Interviewer: Which surface of the target does this binder cover?

Designer: A mostly helical face of a DUF6455 domain-containing protein from Rhodobacterales, where hydrophobic and charged side chains lie close together. The binder is a nanobody. Every structure and outcome here comes from computation, not measurement.

Interviewer: The target sequence is: MGIFKKISHHADVMDRMAETMGADFASRIQADPAVAYQYRSAVMRCSSCKHDAECSVWMDHHSSASQTPRYCRNKDLLEALSEH

The starting nanobody is: QVQLQESGGGLVQAGGSLRLSCTTSGFTFFVKSDSWFRQAPGEEREFVGAIMYLIPTDDYADSVKGRFTISRDNAKNTFYLQMNSLKTEDTAVYYCAAKVRGLPPGGGDSRKIYWGQGTQVTVSS

This is the structural model for those sequences.
């Protein structure tokens, strides 16, 4: 898998997990553009993850959640941004 | 509603240059990636190139590498396809496409791709 396709795929996976967790990066970046660094870092962390298939299956069974799976490389960030 | 509008198409001689523009509107969130596709008569739509928002990575079809460059002007919500050293084989309708994040109202599918209506590029010998 080429580097562009790998990053693009994991951006989609990370965005989907953020939606499940109620972590609204779009609104946060609009309010504070510096949050874009957190988003970029989150995508790059997700791109190093090998659990994307397992993660996708987990998200198929959770319409919302307050905790990510234990293996999520973005667990601390997403749980801190979760709206509960 | 997300809307993409292409412009800049036309007739150009082989060896020439042309810059296509794609203006995005109708959203309050960020574009995740910007891409270009093209379709010649009787052929399937083919990938030309793509860039990602905020992540310094791109991809181009082998047939256009070194000749075509995608860039973005965030202040104008516009991205561009700069086409140099044009060949008759580049004749096609060019489409811009974008993946977007958090579409109002109610957000959108993070995997959805939005398409422009296309602009004709004709390269004459």
């Amino acid at each position: 898998m080429g580097i562009f396709k790998k990053i693009s795929h994991h951006a989609d996976v990370m965005d989907r997990m953020a939606e499940t967790m109620g972590a609204d990066f779009a609104s946060r970046i609009q309010a504070d553009p510096a949050v874009a660094y957190q988003y970029r870092s989150a995508v790059m962390r997700c791109s190093s993850c090998k659990h994307d298939a397992e993660c996708s299956v987990w998200m198929d069974h959770h319409s919302s959640a307050s905790q990510t799976p234990r293996y999520c490389r973005n667990k601390d960030l997403l749980e801190a941004l979760s709206e509960h | 509603q997300v809307q993409l509008q292409e412009s800049g198409g036309g007739l150009v001689q082989a060896g020439g240059s042309l810059r296509l523009s794609c203006t995005t509107s109708g959203f309050t969130f960020f574009v995740k990636s910007d891409s270009w596709f093209r379709q010649a008569p009787g052929e399937e739509r083919e990938f030309v190139g793509a860039i990602m928002y905020l992540i310094p990575t791109d991809d181009y079809a082998d047939s256009v590498k070194g000749r075509f460059t995608i860039s973005r002007d965030n202040a104008k919500n516009t991205f561009y396809l700069q086409m140099n050293s044009l060949k008759t084989e580049d004749t096609a309708v060019y489409y811009c496409a974008a993946k977007v994040r958090g579409l109002p109202p109610g957000g959108g599918d993070s995997r959805k791709i939005y398409w422009g209506q296309g602009t004709q590029v004709t390269v004459s010998s």

Designer: Numbering runs sequentially along each chain, without an antibody scheme. Each step is compared with the reference, the best design so far, and its changes carry forward only if it improves on that design.

Interviewer: What does T28Y/F29S/F30W/D59V do?

Designer: The modelled interaction gets much weaker. Originally, binder Phe30 in CDR1 rests against target Ile29, and binder Asp59 in CDR2 against target Phe4. The variant cannot be placed reliably, so no single change takes the blame.

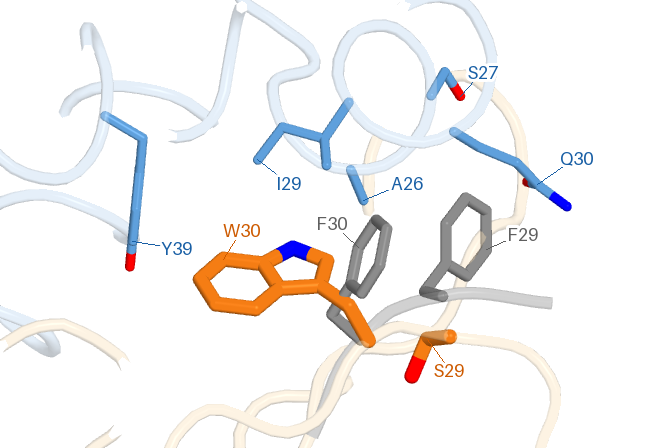
F30W and F29S near target Ala26, Ile29 and Gln30, with old side chains gray, new ones orange and target residues blue. The close-ups each come from a single predicted structure, whose polar contacts are dashed; the discussion ignores those that don't recur across predictions.

Interviewer: And F30W/T57V/D59I/K99N?

Designer: It is expected to hurt badly, leaving no dependable binding position. Neutral asparagine cannot keep the salt bridge from CDR3's Lys99 to target Asp12, which may contribute.

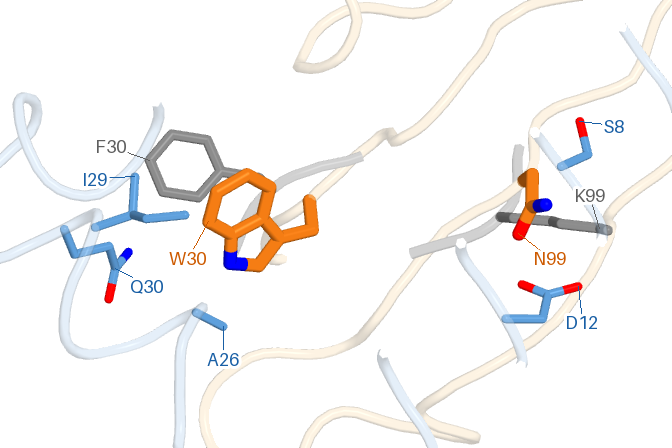
F30W and K99N with target Asp12, Ala26 and Ile29.

Interviewer: What about L54Y/T57Y in CDR2?

Designer: Predicted binding is essentially unchanged. Binder Tyr54 keeps leucine's contact with target Ala36 and adds Ile29 and Tyr39. Binder Tyr57 keeps target Ile7 but trades Phe4 for Ile3 and Met44. The wider reach brings no net gain, so the start remains the reference.

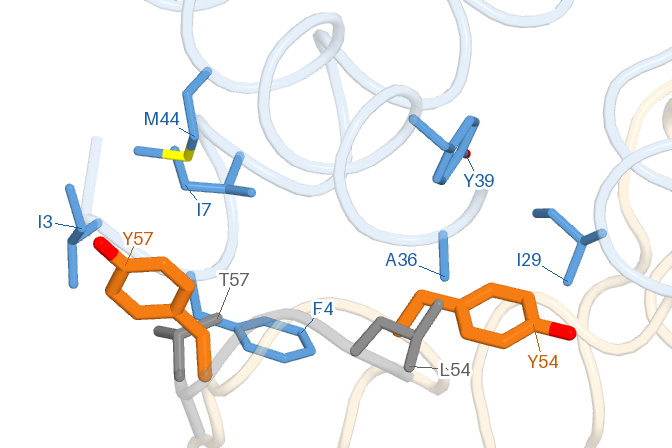
L54Y and T57Y among target Ile3, Ile7, Ala36 and Tyr39.

Interviewer: How does T57L/L103G fare?

Designer: The modelled interaction gets stronger, making this the reference. Binder Leu57 meets target Phe4 and Ile7 as threonine did, but its nonpolar side chain may suit them better. CDR3 position 103 has no consistent contact before or after, though binder Ser110 gains a hydrogen bond to target Glu19. Either change could be responsible.

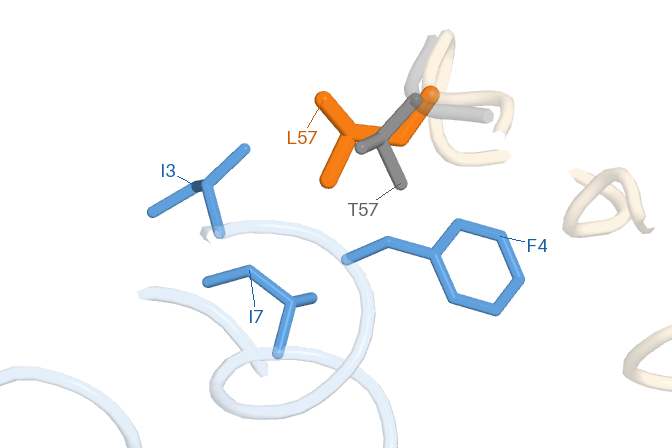
T57L beside target Ile3, Phe4 and Ile7.

Interviewer: What follows from F30E/I51P/L57D/G103H?

Designer: It is predicted to destabilize the complex severely, and the new contacts are uncertain. Replacing binder Leu57 with aspartate would put a charge against target Phe4 and Ile7, while proline could distort CDR2.

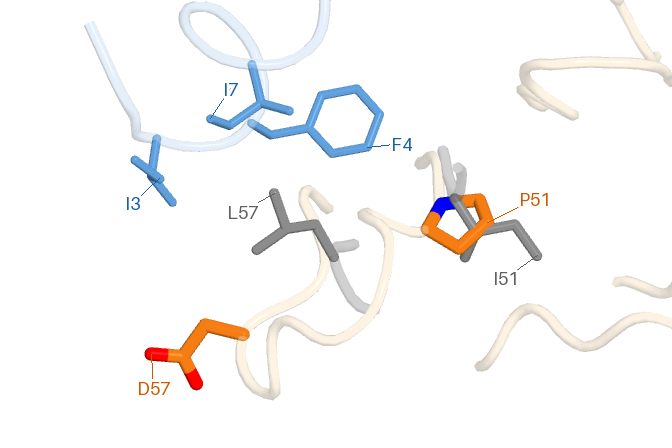
L57D and I51P, laid onto the reference pose, with target Ile3, Phe4 and Ile7.

Interviewer: And F30Y/L54G/I55L/K99F?

Designer: The modelled interaction is far weaker, with no trustworthy arrangement. Glycine removes the binder side chain lying against target Ala36 and Tyr39, and phenylalanine cannot form the salt bridge to target Asp12. Both are plausible costs.

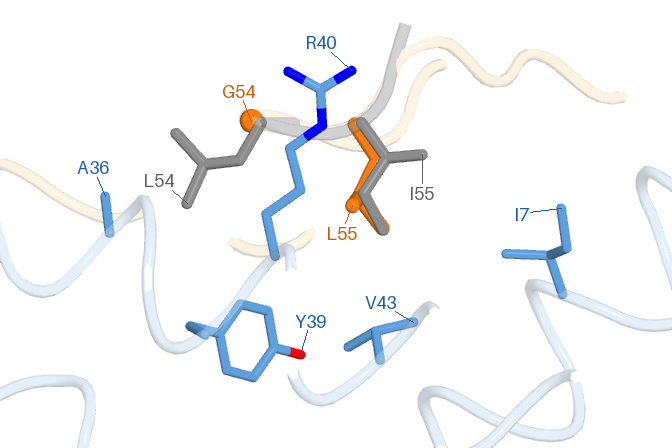
I55L and L54G near target Ile7, Ala36, Tyr39 and Val43.

Interviewer: What happens with F29S/F30A/I55W/D59M?

Designer: This step is expected to hurt greatly. It removes the CDR1 rings that meet target Ala26 and Gln30, and tryptophan may crowd the spot where binder Ile55 meets target Ile7 and Val43. Without a reliable placement, the cause stays open.

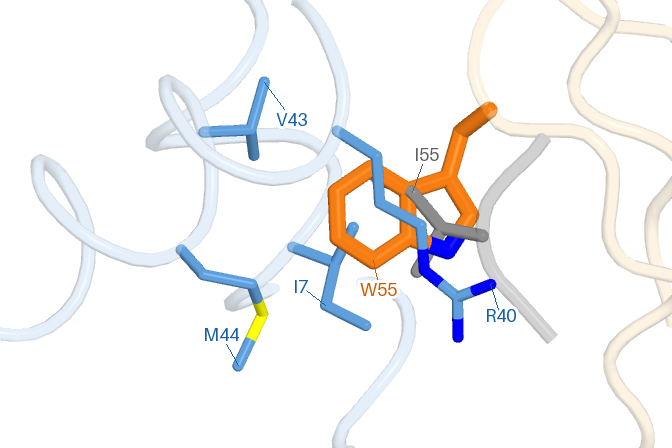
I55W with target Ile7, Arg40, Val43 and Met44.

Interviewer: How about T28I/F29A/L54F/P104T?

Designer: It is predicted to stabilize the complex substantially and becomes the reference. Where binder Leu54 met target Ala36 and Tyr39, Phe54 reaches target Ile7, Ala11, Tyr39 and Val43. The ring seems to fill a hydrophobic hollow between helices, taking over contacts from binder Ile55.

In CDR3, Thr104 hydrogen-bonds to target Asp24, which proline only grazed. In CDR1, Ile28 has no lasting contact, Ala29 meets target Ile29 and Gln30, and binder Phe27 settles against target Ala26 and Gln30. The credit belongs to the combination.

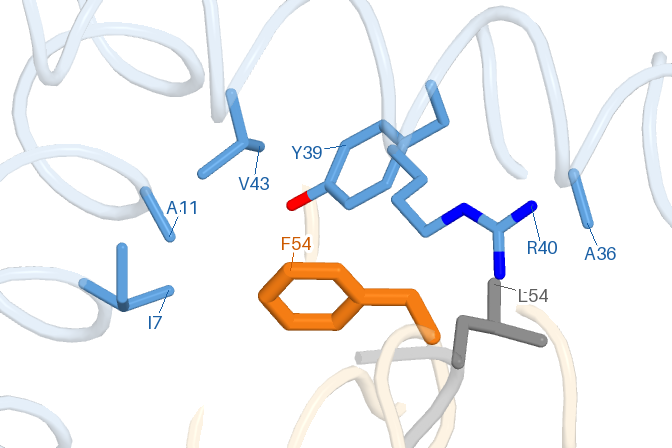
L54F among target Ile7, Ala11, Tyr39 and Val43.

Interviewer: What does A29L/F30R/K32Q/G102P do?

Designer: The modelled interaction gets weaker, and the binder shifts. Its Lys32 salt bridges to target Asp12 and Asp15 become hydrogen bonds from glutamine, and its Pro102 lacks glycine's backbone hydrogen bond to Asp15. A new salt bridge from binder Arg30 to target Asp24 apparently does not compensate.

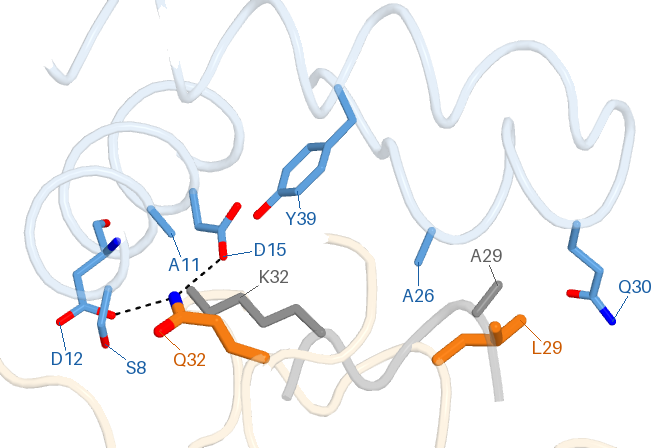
K32Q and A29L with target Asp12, Asp15 and Gln30.

Interviewer: And I51P alone?

Designer: It is expected to hurt severely, leaving the binder without a convincing position. Binder Ile51 only brushes target Phe4, so the cause is probably structural: proline restricts the backbone and removes an amide hydrogen at the base of CDR2.

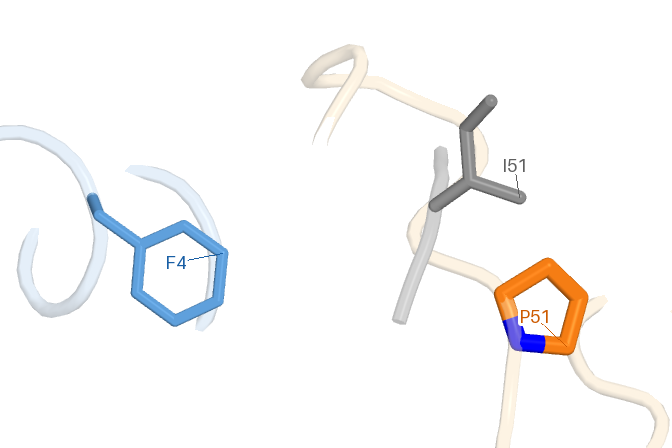
I51P near target Phe4.

Interviewer: What comes of F30W/K32N/F54Y/P105H?

Designer: A much weaker modelled interaction, with the binder displaced. Its Asn32 loses lysine's salt bridges, and its His105 loses proline's contact with target Asp24. Binder Tyr54 leaves target Ile7, Ala11 and Val43 for Ile29 and Ala36, perhaps because the hollow accommodates a hydroxyl poorly.

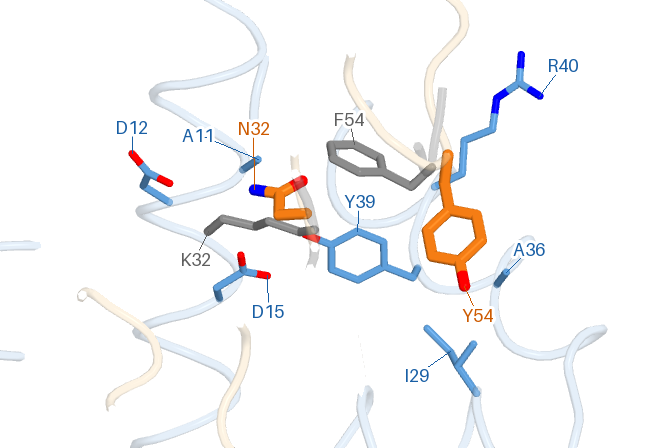
F54Y and K32N with target Asp12, Asp15, Ile29 and Tyr39.

Interviewer: How does K32R/M52L/D59I/T104L compare?

Designer: It is predicted to destabilize the complex greatly, and no placement is dependable. Binder Leu104 lacks the hydroxyl that threonine offers target Asp24. Arginine keeps the charge of binder Lys32 but may fit differently, an effect this step cannot isolate.

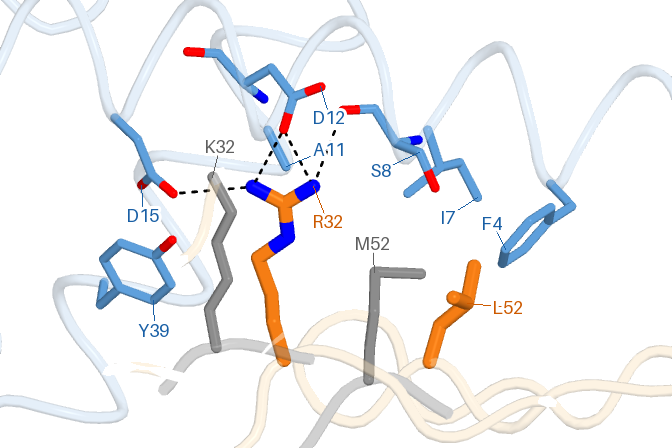
K32R and M52L near target Phe4, Ile7, Asp12 and Asp15.

Interviewer: And I55L?

Designer: The modelled interaction holds about level, so the reference stays. Both side chains lie against target Arg40, suggesting that their branching matters little here.

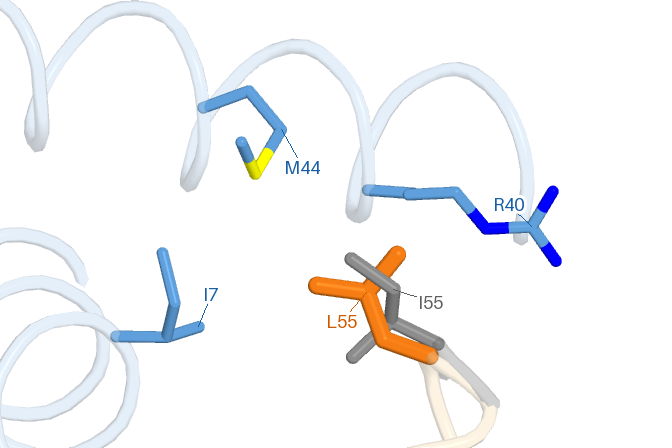
I55L beside target Ile7, Arg40 and Met44.

Interviewer: What about V100L/G102N in CDR3?

Designer: That is expected to hurt. Binder position 100 only skims target Asp15 either way. Binder Asn102 gains hydrogen bonds to the target backbone at Ala23 and Ala26 but loses glycine's backbone bond to Asp15. As with proline earlier, replacing glycine may disturb a useful loop shape.

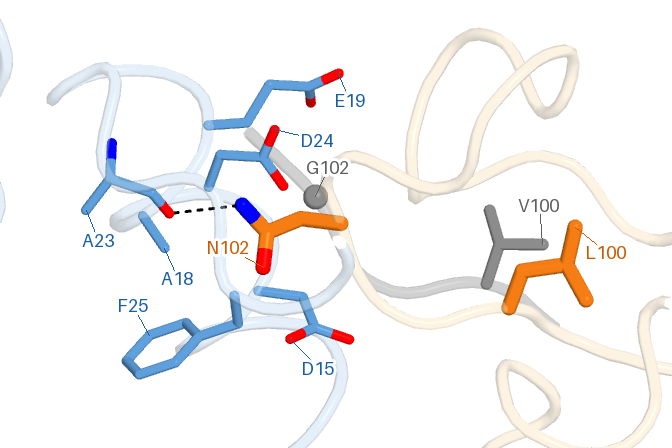
G102N and V100L with target Asp15, Ala23 and Phe25.

Interviewer: What is the effect of M52L/F54Y/D58T/S110E?

Designer: The modelled interaction weakens sharply, and the binder moves. Its Tyr54 again loses target Ile7, Ala11 and Val43. Its Glu110 loses serine's hydrogen bond to target Glu19 and may be repelled by that acid. Binder positions 52 and 58 keep their contacts.

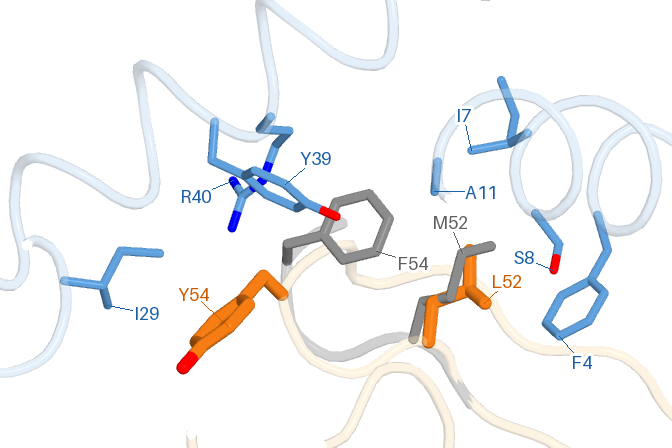
F54Y and M52L among target Phe4, Ile7, Tyr39 and Arg40.

Interviewer: And D109K?

Designer: It is predicted to destabilize the complex. Binder Asp109 sits near target Glu19, so reversing its charge looks attractive, but lysine finds no consistent partner. Contacts elsewhere rearrange without clearly explaining the loss.

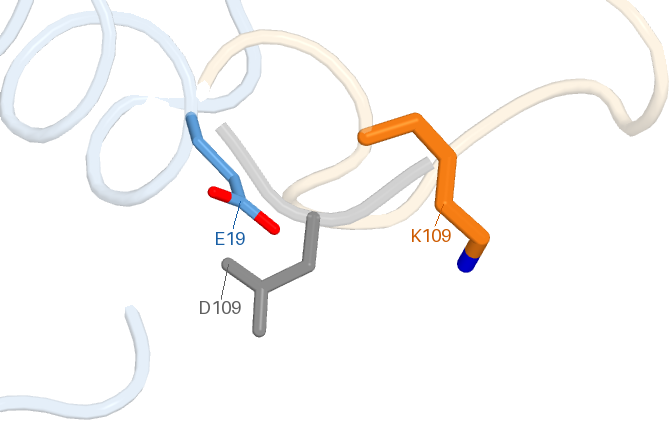
D109K with target Glu19.

Interviewer: How does F27I/F54I/G103P/T104V turn out?

Designer: It is expected to hurt a great deal. Binder Ile27 loses the ring's contacts with target Ala26 and Gln30, and binder Ile54 no longer reaches target Ile7 or Ala11. Binder Val104, shaped like threonine but lacking its hydroxyl, loses the hydrogen bond to target Asp24. Any of these could contribute.

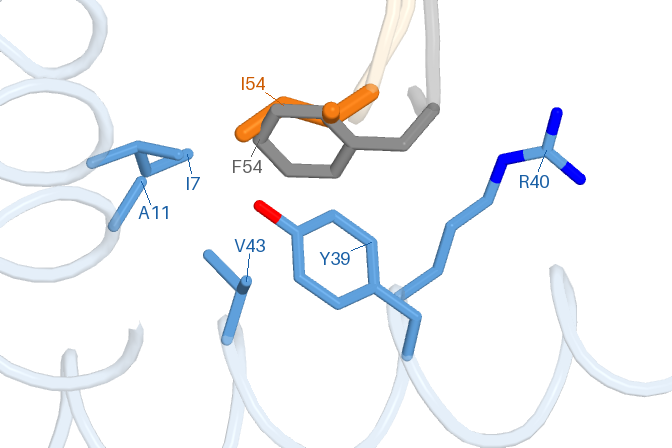
F54I among target Ile7, Ala11, Tyr39 and Val43.

Interviewer: What does F30S do?

Designer: The modelled interaction gets stronger, and the change is kept. Binder Phe30 rested against target Ala26, which serine hardly reaches, while binder Met52 regains contact with target Ser8. A small polar residue may let the loops settle better, but other contacts are lost and the reason is unclear.

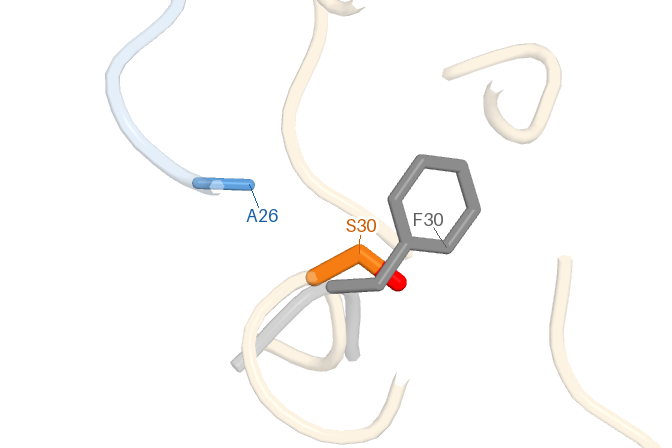
F30S beside target Ala26.

Interviewer: Which design is best overall?

Designer: The one carrying T28I/F29A/F30S/L54F/T57L/L103G/P104T, with a confidently modelled interface and much stronger predicted binding than the start.

Its sequence is: QVQLQESGGGLVQAGGSLRLSCTTSGFIASVKSDSWFRQAPGEEREFVGAIMYFIPLDDYADSVKGRFTISRDNAKNTFYLQMNSLKTEDTAVYYCAAKVRGGTPGGGDSRKIYWGQGTQVTVSS

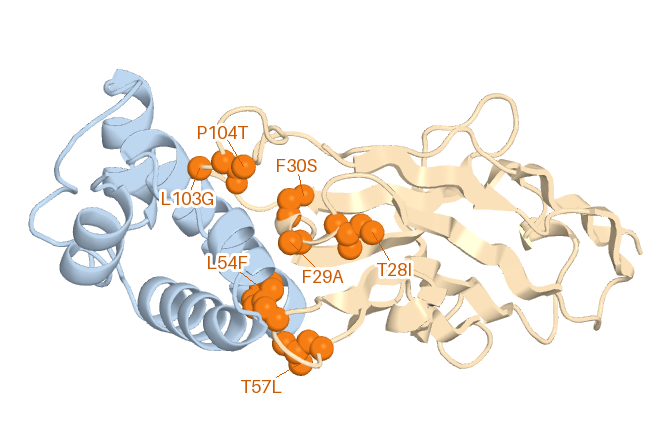
The whole final complex, with the target pale blue, the binder pale orange and side chains that differ from the start as orange spheres.

Interviewer: What does this target want from a binder?

Designer: The predictions favor a hydrophobic CDR2, with Met52 and Leu57 over target Phe4 and Ile7, and binder Phe54 between target Ile7, Ala11, Tyr39 and Val43. They pair the target's Asp12 and Asp15 with positive charges, supplied by binder Lys32 and Lys99. In CDR3, they favor Gly102 and Gly103, whose backbones hydrogen-bond to target Asp15 and Glu19, and a hydroxyl at binder position 104 for target Asp24. In CDR1, they favor small residues at 29 and 30, with Phe27 lying against target Ala26 and Gln30.

The clearest things to avoid in the binder are proline at 51 and lysine at 109, each expected to hurt alone. Replacing its Lys32, Lys99, Phe54, Gly102 or Thr104 also looks unfavorable, though that evidence comes only from combined changes.